# Reading an antibody interface on a YgiT-type zinc finger protein

A tyrosine sits at the centre of this site, in a stretch crowded with lysines and glutamates. It belongs to our target, a bacterial YgiT-type zinc finger domain-containing protein, and the binder was an antibody Fv. All structures and changes in binding described here were predicted, and none was measured.

The target sequence: MKYGTCECGGKITEKRIRYVRRFRGELFEFENVPVGVCTECGERVFKGIVLEKLEKLIEKREYFKKEIIVPVVAYA

The starting antibody: VH: EVQLQQSGPELVQPGASVKISCKTSGYTFTDYHMHWVKQSHGKSLEWIGGINTRTGKTSYKQSFKDKATLTVDKSSSTAYMELNSLTSEDSAVYYCATSILQYWGQGTLVTVSA VL: DILLTQSPAILSVSPGERVSFSCRASQSIDDFLHWFQQRINGSPRLLIEYASQLQSGIPSRFSGSGSGTDFTLTINSVESEDIADYYCQQQDSLPATFGSGTKLEIK

Co-folded model of the target and the binder:
Amino acid sequence: MKYGTCECGGKITEKRIRYVRRFRGELFEFENVPVGVCTECGERVFKGIVLEKLEKLIEKREYFKKEIIVPVVAYA
Amino acid sequence: EVQLQQSGPELVQPGASVKISCKTSGYTFTDYHMHWVKQSHGKSLEWIGGINTRTGKTSYKQSFKDKATLTVDKSSSTAYMELNSLTSEDSAVYYCATSILQYWGQGTLVTVSA
Amino acid sequence: DILLTQSPAILSVSPGERVSFSCRASQSIDDFLHWFQQRINGSPRLLIEYASQLQSGIPSRFSGSGSGTDFTLTINSVESEDIADYYCQQQDSLPATFGSGTKLEIK
């Protein structure tokens, strides 16, 4: 994937990460997500096409790789 | 090590039913969905359906909705598929496989003979 | 249902040769395409997930490419243990569907 230059002026390189995000109140962990990471400041850049794919992936419930129980614990 | 151990081969008469078991070990059973796949005589693979092993919710390919019934027994970490009203067209090898089909059972041969 | 067309039906190659398997989808499936190997009397074995991601434990001679409708599985140096049937499978839409397979033979 092609990434531009970071706002800080650094070069952005692609990494594959484990990405945790909430969609409509439901928590998801995505494996092997391509993200641009600035070599200078560490800022992460997600391409629009990647974010669109994440939204498609959460709709394919029969194909979820793994589903686990995550406890919700109140501090107060 | 993940293992999916299926029940042995079945030789049955037309009109009978068969229940195939898929006993799992080496992972948390309820963390993964279970899918079932049919393979007729050296031919392509056909997805039958899947079951959410935690909730029991099923989905089926339309052509199998009245043929197959998927269930689980959480206490024994075992998934089941029952095939009813068997005909010669149901003769095949049947596989269980996890979630995105990353782990497979060894297959169960079902032969329907007159 | 999404149709997956695999070609050719049979590939016959010598040991050490590079071989490519073709899979074409009847509509765009992005990269929701997986590749499986099935040796004689064996269960299917996942090789490649999401078009290009090699499964753990699969030799690096295997690779996958493509997106949309056209996908390729490649073995860069065929070994005798690679004799098998190879299937593509889509998980973009229910029902999941498989290609008809390509048989690899070693001459």

Numbering runs sequentially along each chain, without an antibody numbering scheme.

In the starting model, target Tyr63 lay against the third binding loop of the light chain, CDR-L3. To one side, CDR-L1 met the target's helical residues Lys53, Lys56 and Leu57, along with Lys60. To the other, the heavy chain gripped target Glu62 and the loop from Phe64 to Ile69. Each variant was built on the best design so far and compared with it.

## 1. Heavy-chain position 33

We begin in CDR-H1, where heavy-chain p.His33Trp was predicted to strengthen binding. The histidine had packed against target Glu62 and Glu67 and hydrogen-bonded to the latter. Tryptophan kept that bond and the Glu62 packing, and also reached target Arg61, lying against it and bonding to its backbone.

The larger ring probably helped by covering more surface while still offering a hydrogen-bond donor. Nearby, heavy-chain Trp47, Asn52 and Ser59 gained bonds to target Tyr63, Glu67 and Glu62, respectively, although light-chain Leu94 slipped off Tyr63. The tryptophan was carried forward.

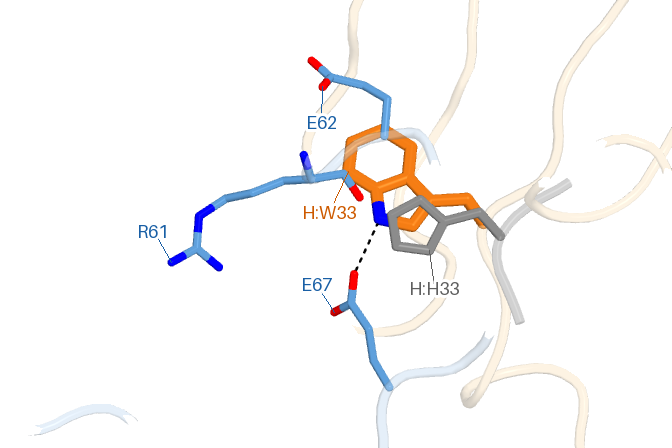
Heavy-chain p.His33Trp beside target Arg61, Glu62 and Glu67, with the old side chain gray, the new one orange and target residues blue. The close-ups each come from a single predicted structure, whose polar contacts are dashed; only those that persist from model to model count as bonds in the text.

## 2. Light-chain position 92

With light-chain p.Asp92Asn, in CDR-L3, the modelled interaction stayed about the same. Aspartate had formed a salt bridge with target Lys60, plus a hydrogen bond through its own backbone. Asparagine kept the backbone bond and replaced the salt bridge with a neutral hydrogen bond. The charge therefore seemed to add little, and the change was not kept.

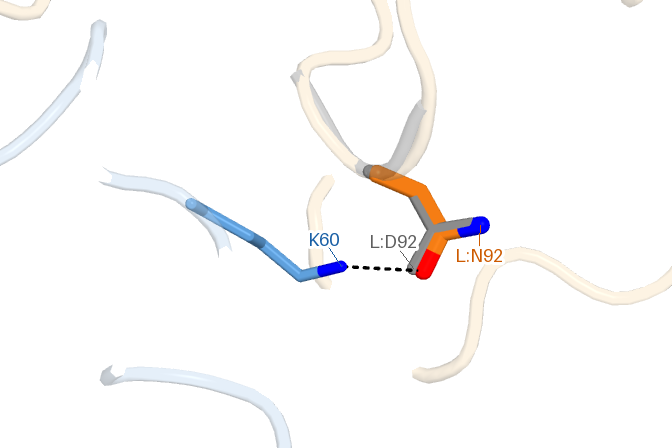
Light-chain p.Asp92Asn with target Lys60.

## 3. Light-chain position 94

Light-chain p.Leu94Thr was predicted to weaken binding. In this CDR-L3 position, leucine had packed against target Glu62, and threonine hydrogen-bonded to it instead. Meanwhile heavy-chain Ser59 lost its hold on that glutamate, and heavy-chain Trp47 lost its bond to target Tyr63.

A new hydrogen bond can be a poor trade. Glutamate has a hydrocarbon stem as well as a charged tip, and leucine may have fitted that stem better. Leucine stayed.

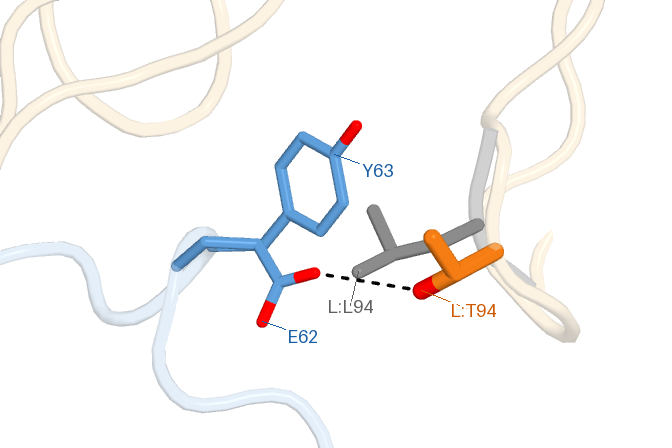
Light-chain p.Leu94Thr near target Glu62 and Tyr63.

## 4. Heavy-chain position 99

The modelled interaction got weaker with heavy-chain p.Ser99Thr, in CDR-H3. Serine had hydrogen-bonded to the backbone of target Phe64 and Lys65 and packed against Lys65. Threonine gave up these contacts and rested on target Tyr63.

Both residues carry a hydroxyl, so why the difference? Threonine's extra methyl group may have kept it from approaching the backbone at the right angle. Serine was retained.

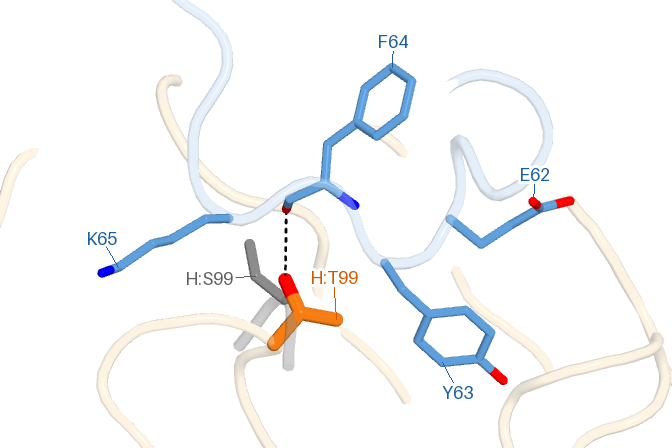
Heavy-chain p.Ser99Thr with target Glu62, Tyr63, Phe64 and Lys65.

## 5. Heavy-chain positions 31, 32 and 54

A variant combining heavy-chain p.Asp31Asn, p.Tyr32Lys and p.Arg54Met was predicted to bind far more weakly. In CDR-H1, heavy-chain Asp31 and Tyr32 had together covered target Lys65 and Lys66. In CDR-H2, heavy-chain Arg54 had bonded to the backbone of target Glu67 and leaned on Ile69.

The variant could not be placed reliably on the target, so its contacts are unknown. Putting a lysine beside two target lysines might have been costly, as might losing the arginine's hydrogen-bond donors, but the effects cannot be separated. All three changes were dropped.

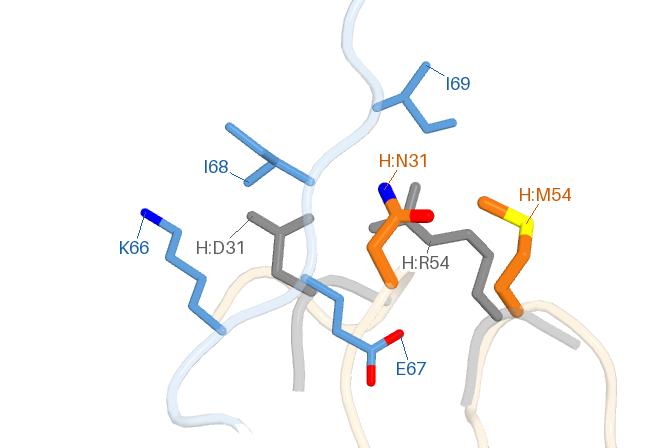
Heavy-chain p.Asp31Asn and p.Arg54Met, laid onto the earlier design's pose, with target Lys66, Glu67, Ile68 and Ile69.

## 6. Light-chain position 92

Light-chain p.Asp92Leu made the modelled interaction stronger. The aspartate's salt bridge and backbone bond to target Lys60 disappeared, and leucine only grazed Lys60 and Tyr63. The gains came elsewhere: light-chain Phe32 now packed against target Lys56, and light-chain Tyr50 against Lys53 and Leu57. Some heavy-chain contacts were lost, including the bond from Trp33 to target Glu67.

Leucine's own contacts do not explain the result. Perhaps a nonpolar residue here let the light-chain aromatic rings settle against the helix, which the polar asparagine had not done. This became the best design so far.

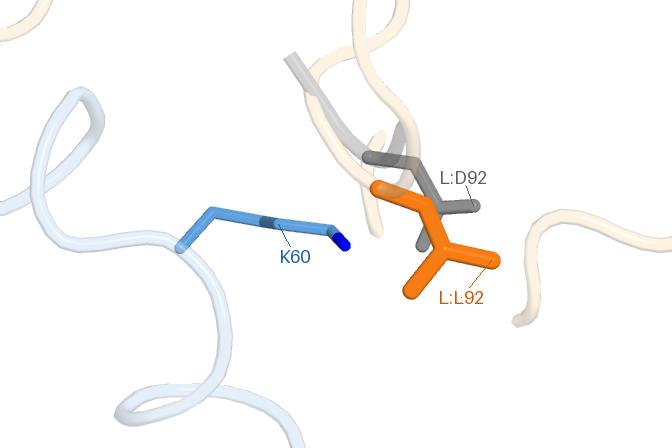
Light-chain p.Asp92Leu with target Lys60.

## 7. Heavy-chain positions 33 and 100, light-chain position 91

Together, heavy-chain p.Trp33His and p.Ile100Gln and light-chain p.Gln91Asn were predicted to weaken binding greatly. The original residues had contacted, in that order, target Arg61 and Glu62, target Lys65, and target Tyr63. No dependable arrangement of the new complex emerged.

Returning to histidine undid an earlier gain and plausibly contributed. But the variant also made a hydrophobic CDR-H3 residue polar and shortened a side chain beside the central tyrosine, so no single change can take the blame. It was set aside.

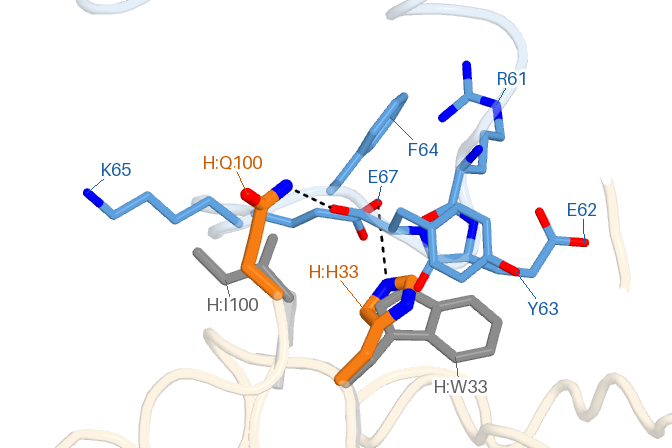
Heavy-chain p.Trp33His and p.Ile100Gln with target Arg61 through Lys65 and Glu67.

## 8. Light-chain positions 32, 92 and 94

Predicted binding fell sharply with light-chain p.Phe32Tyr, p.Leu92Ala and p.Leu94Phe. Tyrosine kept the phenylalanine's packing on target Lys53 and Leu57 but missed Lys56. Alanine recovered a backbone bond to target Lys60. At position 94, leucine had nestled against target Lys60, Glu62 and Tyr63, whereas phenylalanine merely brushed them.

Heavy-chain Trp33 also lost its bond to target Arg61. Looser packing may have outweighed the additions, which included a salt bridge from light-chain Glu49 to target Lys65, but this variant alone could not show which change mattered. None was kept.

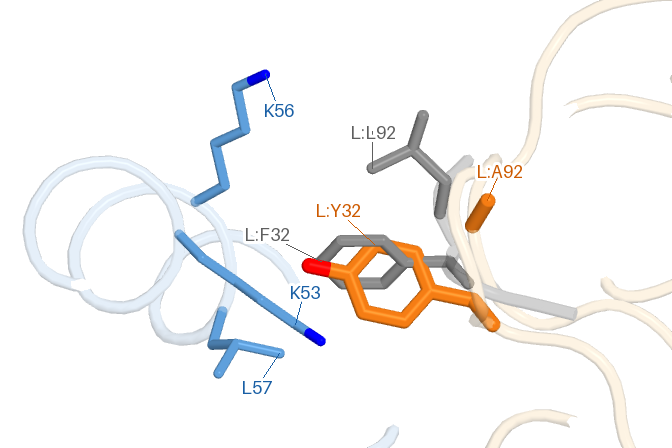
Light-chain p.Phe32Tyr and p.Leu92Ala with target Lys53, Lys56 and Leu57.

## 9. Heavy-chain position 32, light-chain positions 30 and 92

Heavy-chain p.Tyr32Ser, with light-chain p.Asp30Leu and p.Leu92Phe, left predicted binding essentially unchanged. Serine made only faint contact with target Lys65, where tyrosine had covered both Lys65 and Lys66. Leucine at light-chain position 30 exchanged a salt bridge to target Lys56 for packing against Glu52 and Lys56. The new phenylalanine also lay against target Lys56.

Gains along the helix may have offset losses at the loop, or each change may have mattered little. The best design so far stood.

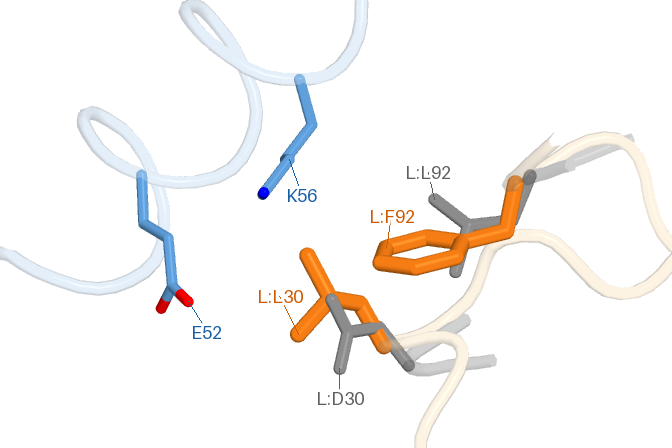
Light-chain p.Leu92Phe and p.Asp30Leu with target Glu52 and Lys56.

## 10. Light-chain position 93

Light-chain p.Ser93Pro was predicted to bind much more weakly. The serine's backbone had hydrogen-bonded to target Tyr63, while proline made no lasting contact with the target. Light-chain Tyr50 also came away from target Lys53.

Proline has no backbone amide hydrogen and restricts the shape of a loop. Either property could have disturbed the way CDR-L3 met the tyrosine, and a few contacts gained elsewhere did not compensate. Serine remained.

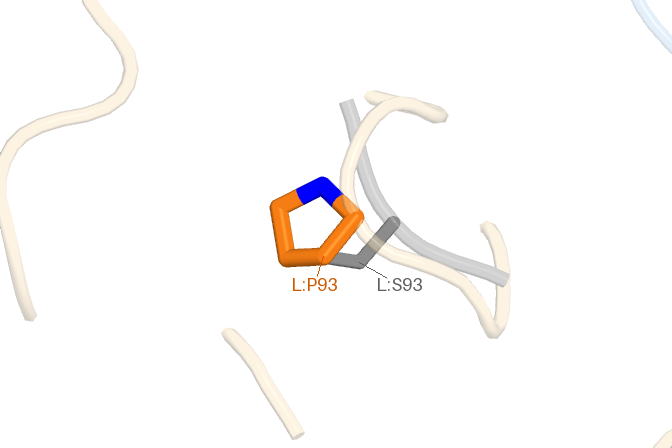
Light-chain p.Ser93Pro, with no target residue close enough to be drawn.

## 11. Heavy-chain position 33, light-chain positions 50 and 92

The modelled interaction became far weaker when heavy-chain p.Trp33Tyr joined light-chain p.Tyr50Ser and p.Leu92Asp. The new tyrosine still packed against target Glu62 but lost the tryptophan's contacts with Arg61. In CDR-L2, serine abandoned the packing on target Lys53 and Leu57. Aspartate restored its salt bridge and backbone bond to target Lys60, while light-chain Ser93 lost its bond to target Tyr63.

Notice that this variant disturbed both regions where earlier gains had appeared. That offers a likely explanation, though the share of each change is unknown. The variant was discarded.

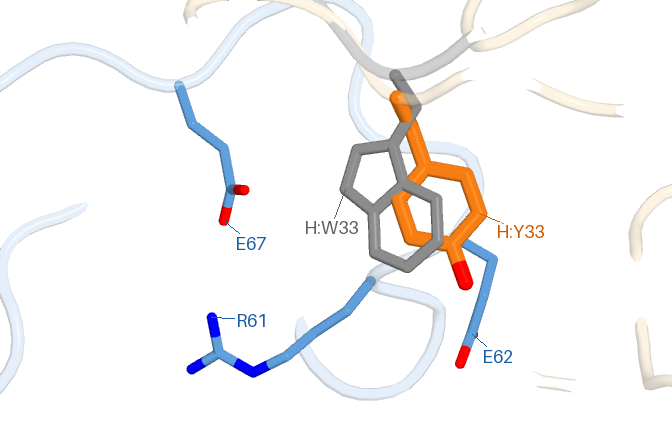
Heavy-chain p.Trp33Tyr with target Arg61, Glu62 and Glu67.

## 12. Light-chain position 91

Light-chain p.Gln91Met made no appreciable difference to predicted binding. Both residues packed against target Tyr63 from CDR-L3, and heavy-chain Trp33 regained its bond to target Glu67. Glutamine and methionine are similarly long and flexible, which suggests that shape counted for more than polarity here. Glutamine stayed in place.

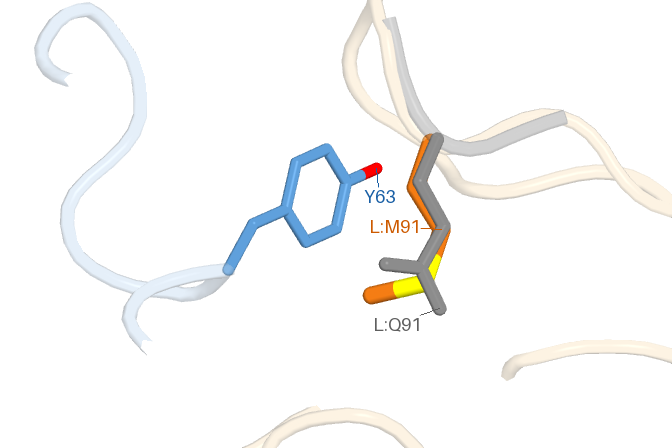
Light-chain p.Gln91Met against target Tyr63.

## 13. Heavy-chain positions 100 and 102, light-chain position 93

With heavy-chain p.Ile100Leu and p.Gln102Met and light-chain p.Ser93Lys, the antibody was predicted to bind more tightly. Leucine packed against target Lys65 just as isoleucine had, and neither residue at position 102 held any steady contact with the target. Lysine preserved the serine's backbone bond to target Tyr63, which proline had lost.

Heavy-chain Trp33 recovered its bond to target Glu67, but that had also happened in variants that brought no gain. The contacts leave this improvement unexplained, and no single change can be credited. All three were carried forward.

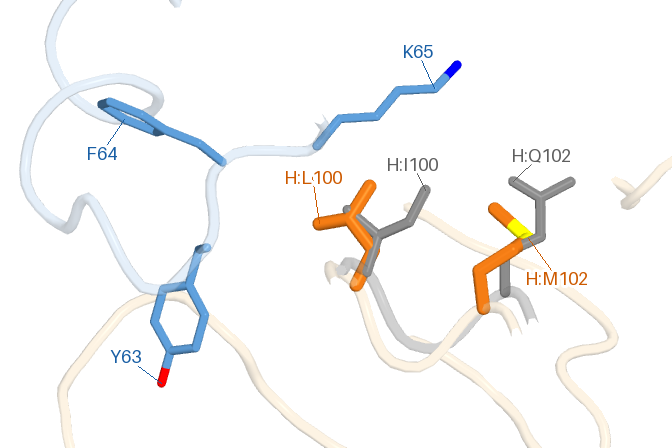
Heavy-chain p.Ile100Leu and p.Gln102Met near target Tyr63, Phe64 and Lys65.

## 14. Light-chain position 91

For light-chain p.Gln91Ile, the prediction was weaker binding. Isoleucine packed against target Tyr63, as glutamine had, and heavy-chain Leu100 now touched that ring too. However, heavy-chain Trp33 lost its bond to the backbone of target Arg61, and light-chain Leu92 lost contact with target Lys56.

Since methionine had been tolerated, hydrophobicity was an unlikely culprit. Isoleucine branches close to the backbone and may have nudged the partners out of alignment. Glutamine was kept.

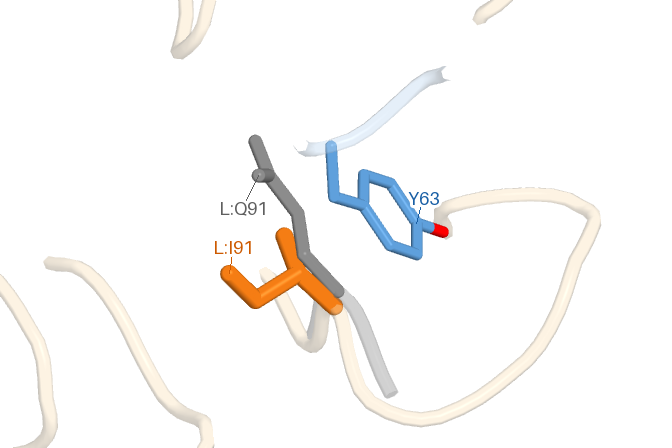
Light-chain p.Gln91Ile against target Tyr63.

## 15. Light-chain position 32

In CDR-L1, light-chain p.Phe32Leu weakened the modelled interaction. Phenylalanine had spanned target Lys53, Lys56 and Leu57, but leucine reached only Leu57. Light-chain Tyr50 lost its packing on the helix as well.

The broad ring probably covered the hydrocarbon portions of the lysines and helped position the neighbouring tyrosine. A smaller hydrophobic side chain apparently could not do both, and phenylalanine stayed.

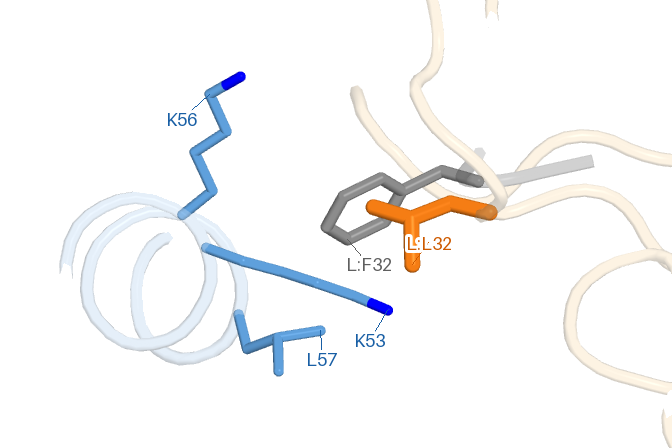
Light-chain p.Phe32Leu with target Lys53, Lys56 and Leu57.

## 16. Heavy-chain position 33, light-chain positions 31 and 93

A large loss of predicted binding followed heavy-chain p.Trp33His combined with light-chain p.Asp31Trp and p.Lys93Tyr. Previously, heavy-chain Trp33 had engaged target Arg61, Glu62 and Glu67, light-chain Asp31 had formed a salt bridge with target Lys53, and light-chain Lys93 had bonded to target Tyr63 through its backbone.

The variant's position on the target was too uncertain for new contacts to be read. Reverting to histidine, removing a charge pair and adding two bulky rings could each have contributed. None of the changes was adopted.

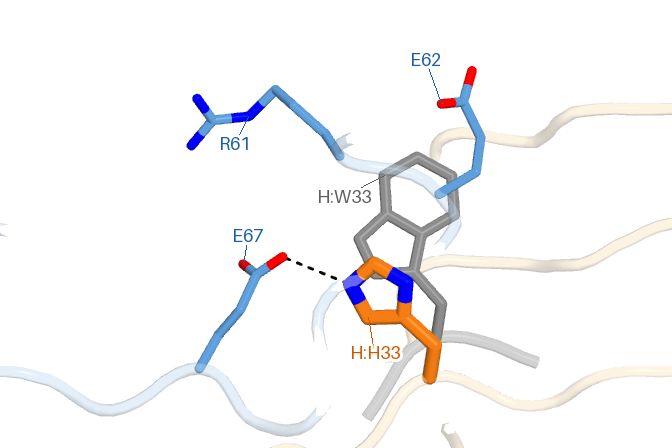
Heavy-chain p.Trp33His with target Arg61, Glu62 and Glu67.

## 17. Light-chain position 94

On its own, light-chain p.Leu94Phe was predicted to weaken binding greatly. Leucine had packed against target Lys60, Glu62 and Tyr63, and phenylalanine retained only Glu62. Three hydrogen bonds also went: heavy-chain Trp33 to target Arg61, heavy-chain Asn52 to target Glu67, and light-chain Lys93 to target Tyr63.

The rigid ring seemed too bulky for this spot and may account for much of the loss in variant 8. With the smaller, polar threonine also faring worse, leucine appeared the closest fit of those tried, and it remained.

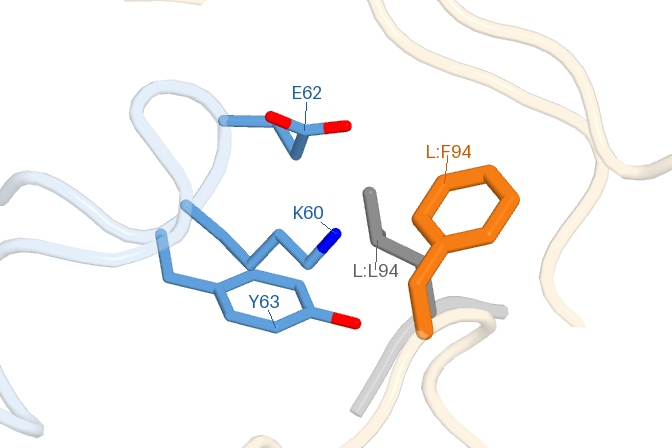
Light-chain p.Leu94Phe with target Lys60, Glu62 and Tyr63.

## What this target wants from a binder

The best design overall was variant 13, carrying heavy-chain p.His33Trp, p.Ile100Leu and p.Gln102Met and light-chain p.Asp92Leu and p.Ser93Lys. It was predicted to bind far more tightly than the starting antibody, although confidence in its modelled interface was only moderate.

Its sequence: VH: EVQLQQSGPELVQPGASVKISCKTSGYTFTDYWMHWVKQSHGKSLEWIGGINTRTGKTSYKQSFKDKATLTVDKSSSTAYMELNSLTSEDSAVYYCATSLLMYWGQGTLVTVSA VL: DILLTQSPAILSVSPGERVSFSCRASQSIDDFLHWFQQRINGSPRLLIEYASQLQSGIPSRFSGSGSGTDFTLTINSVESEDIADYYCQQQLKLPATFGSGTKLEIK

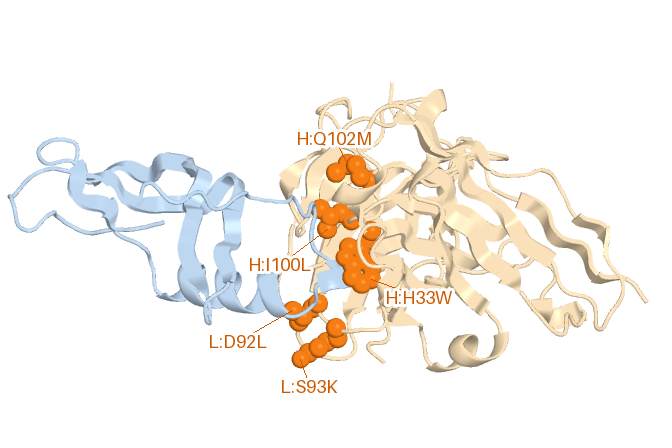
The whole final complex, with the target pale blue, the binder pale orange and side chains that differ from the start shown as orange spheres.

Around target Tyr63, the predictions favored a closely fitted CDR-L3. That meant a long, unbranched glutamine or methionine at light-chain position 91, a preserved backbone hydrogen bond at 93, and leucine at 94. Along the target helix, they favored phenylalanine at light-chain position 32, with light-chain Tyr50 packing alongside, and leucine over aspartate at 92, even at the cost of a salt bridge.

On the heavy-chain side, they favored tryptophan at position 33 to span target Arg61, Glu62 and Glu67, and a small serine at 99 to reach the target backbone. Heavy-chain Asp31, Tyr32 and Arg54 and light-chain Asp30 and Asp31 held the edges, but were never tested singly.

The changes to avoid, on these predictions, were threonine at heavy-chain 99 and, in the light chain, leucine at 32, isoleucine at 91, proline at 93, and threonine or phenylalanine at 94. For all the charge on this site, the models favored side chains that packed snugly along its lysines and glutamates while leaving the backbone hydrogen bonds around Tyr63 intact.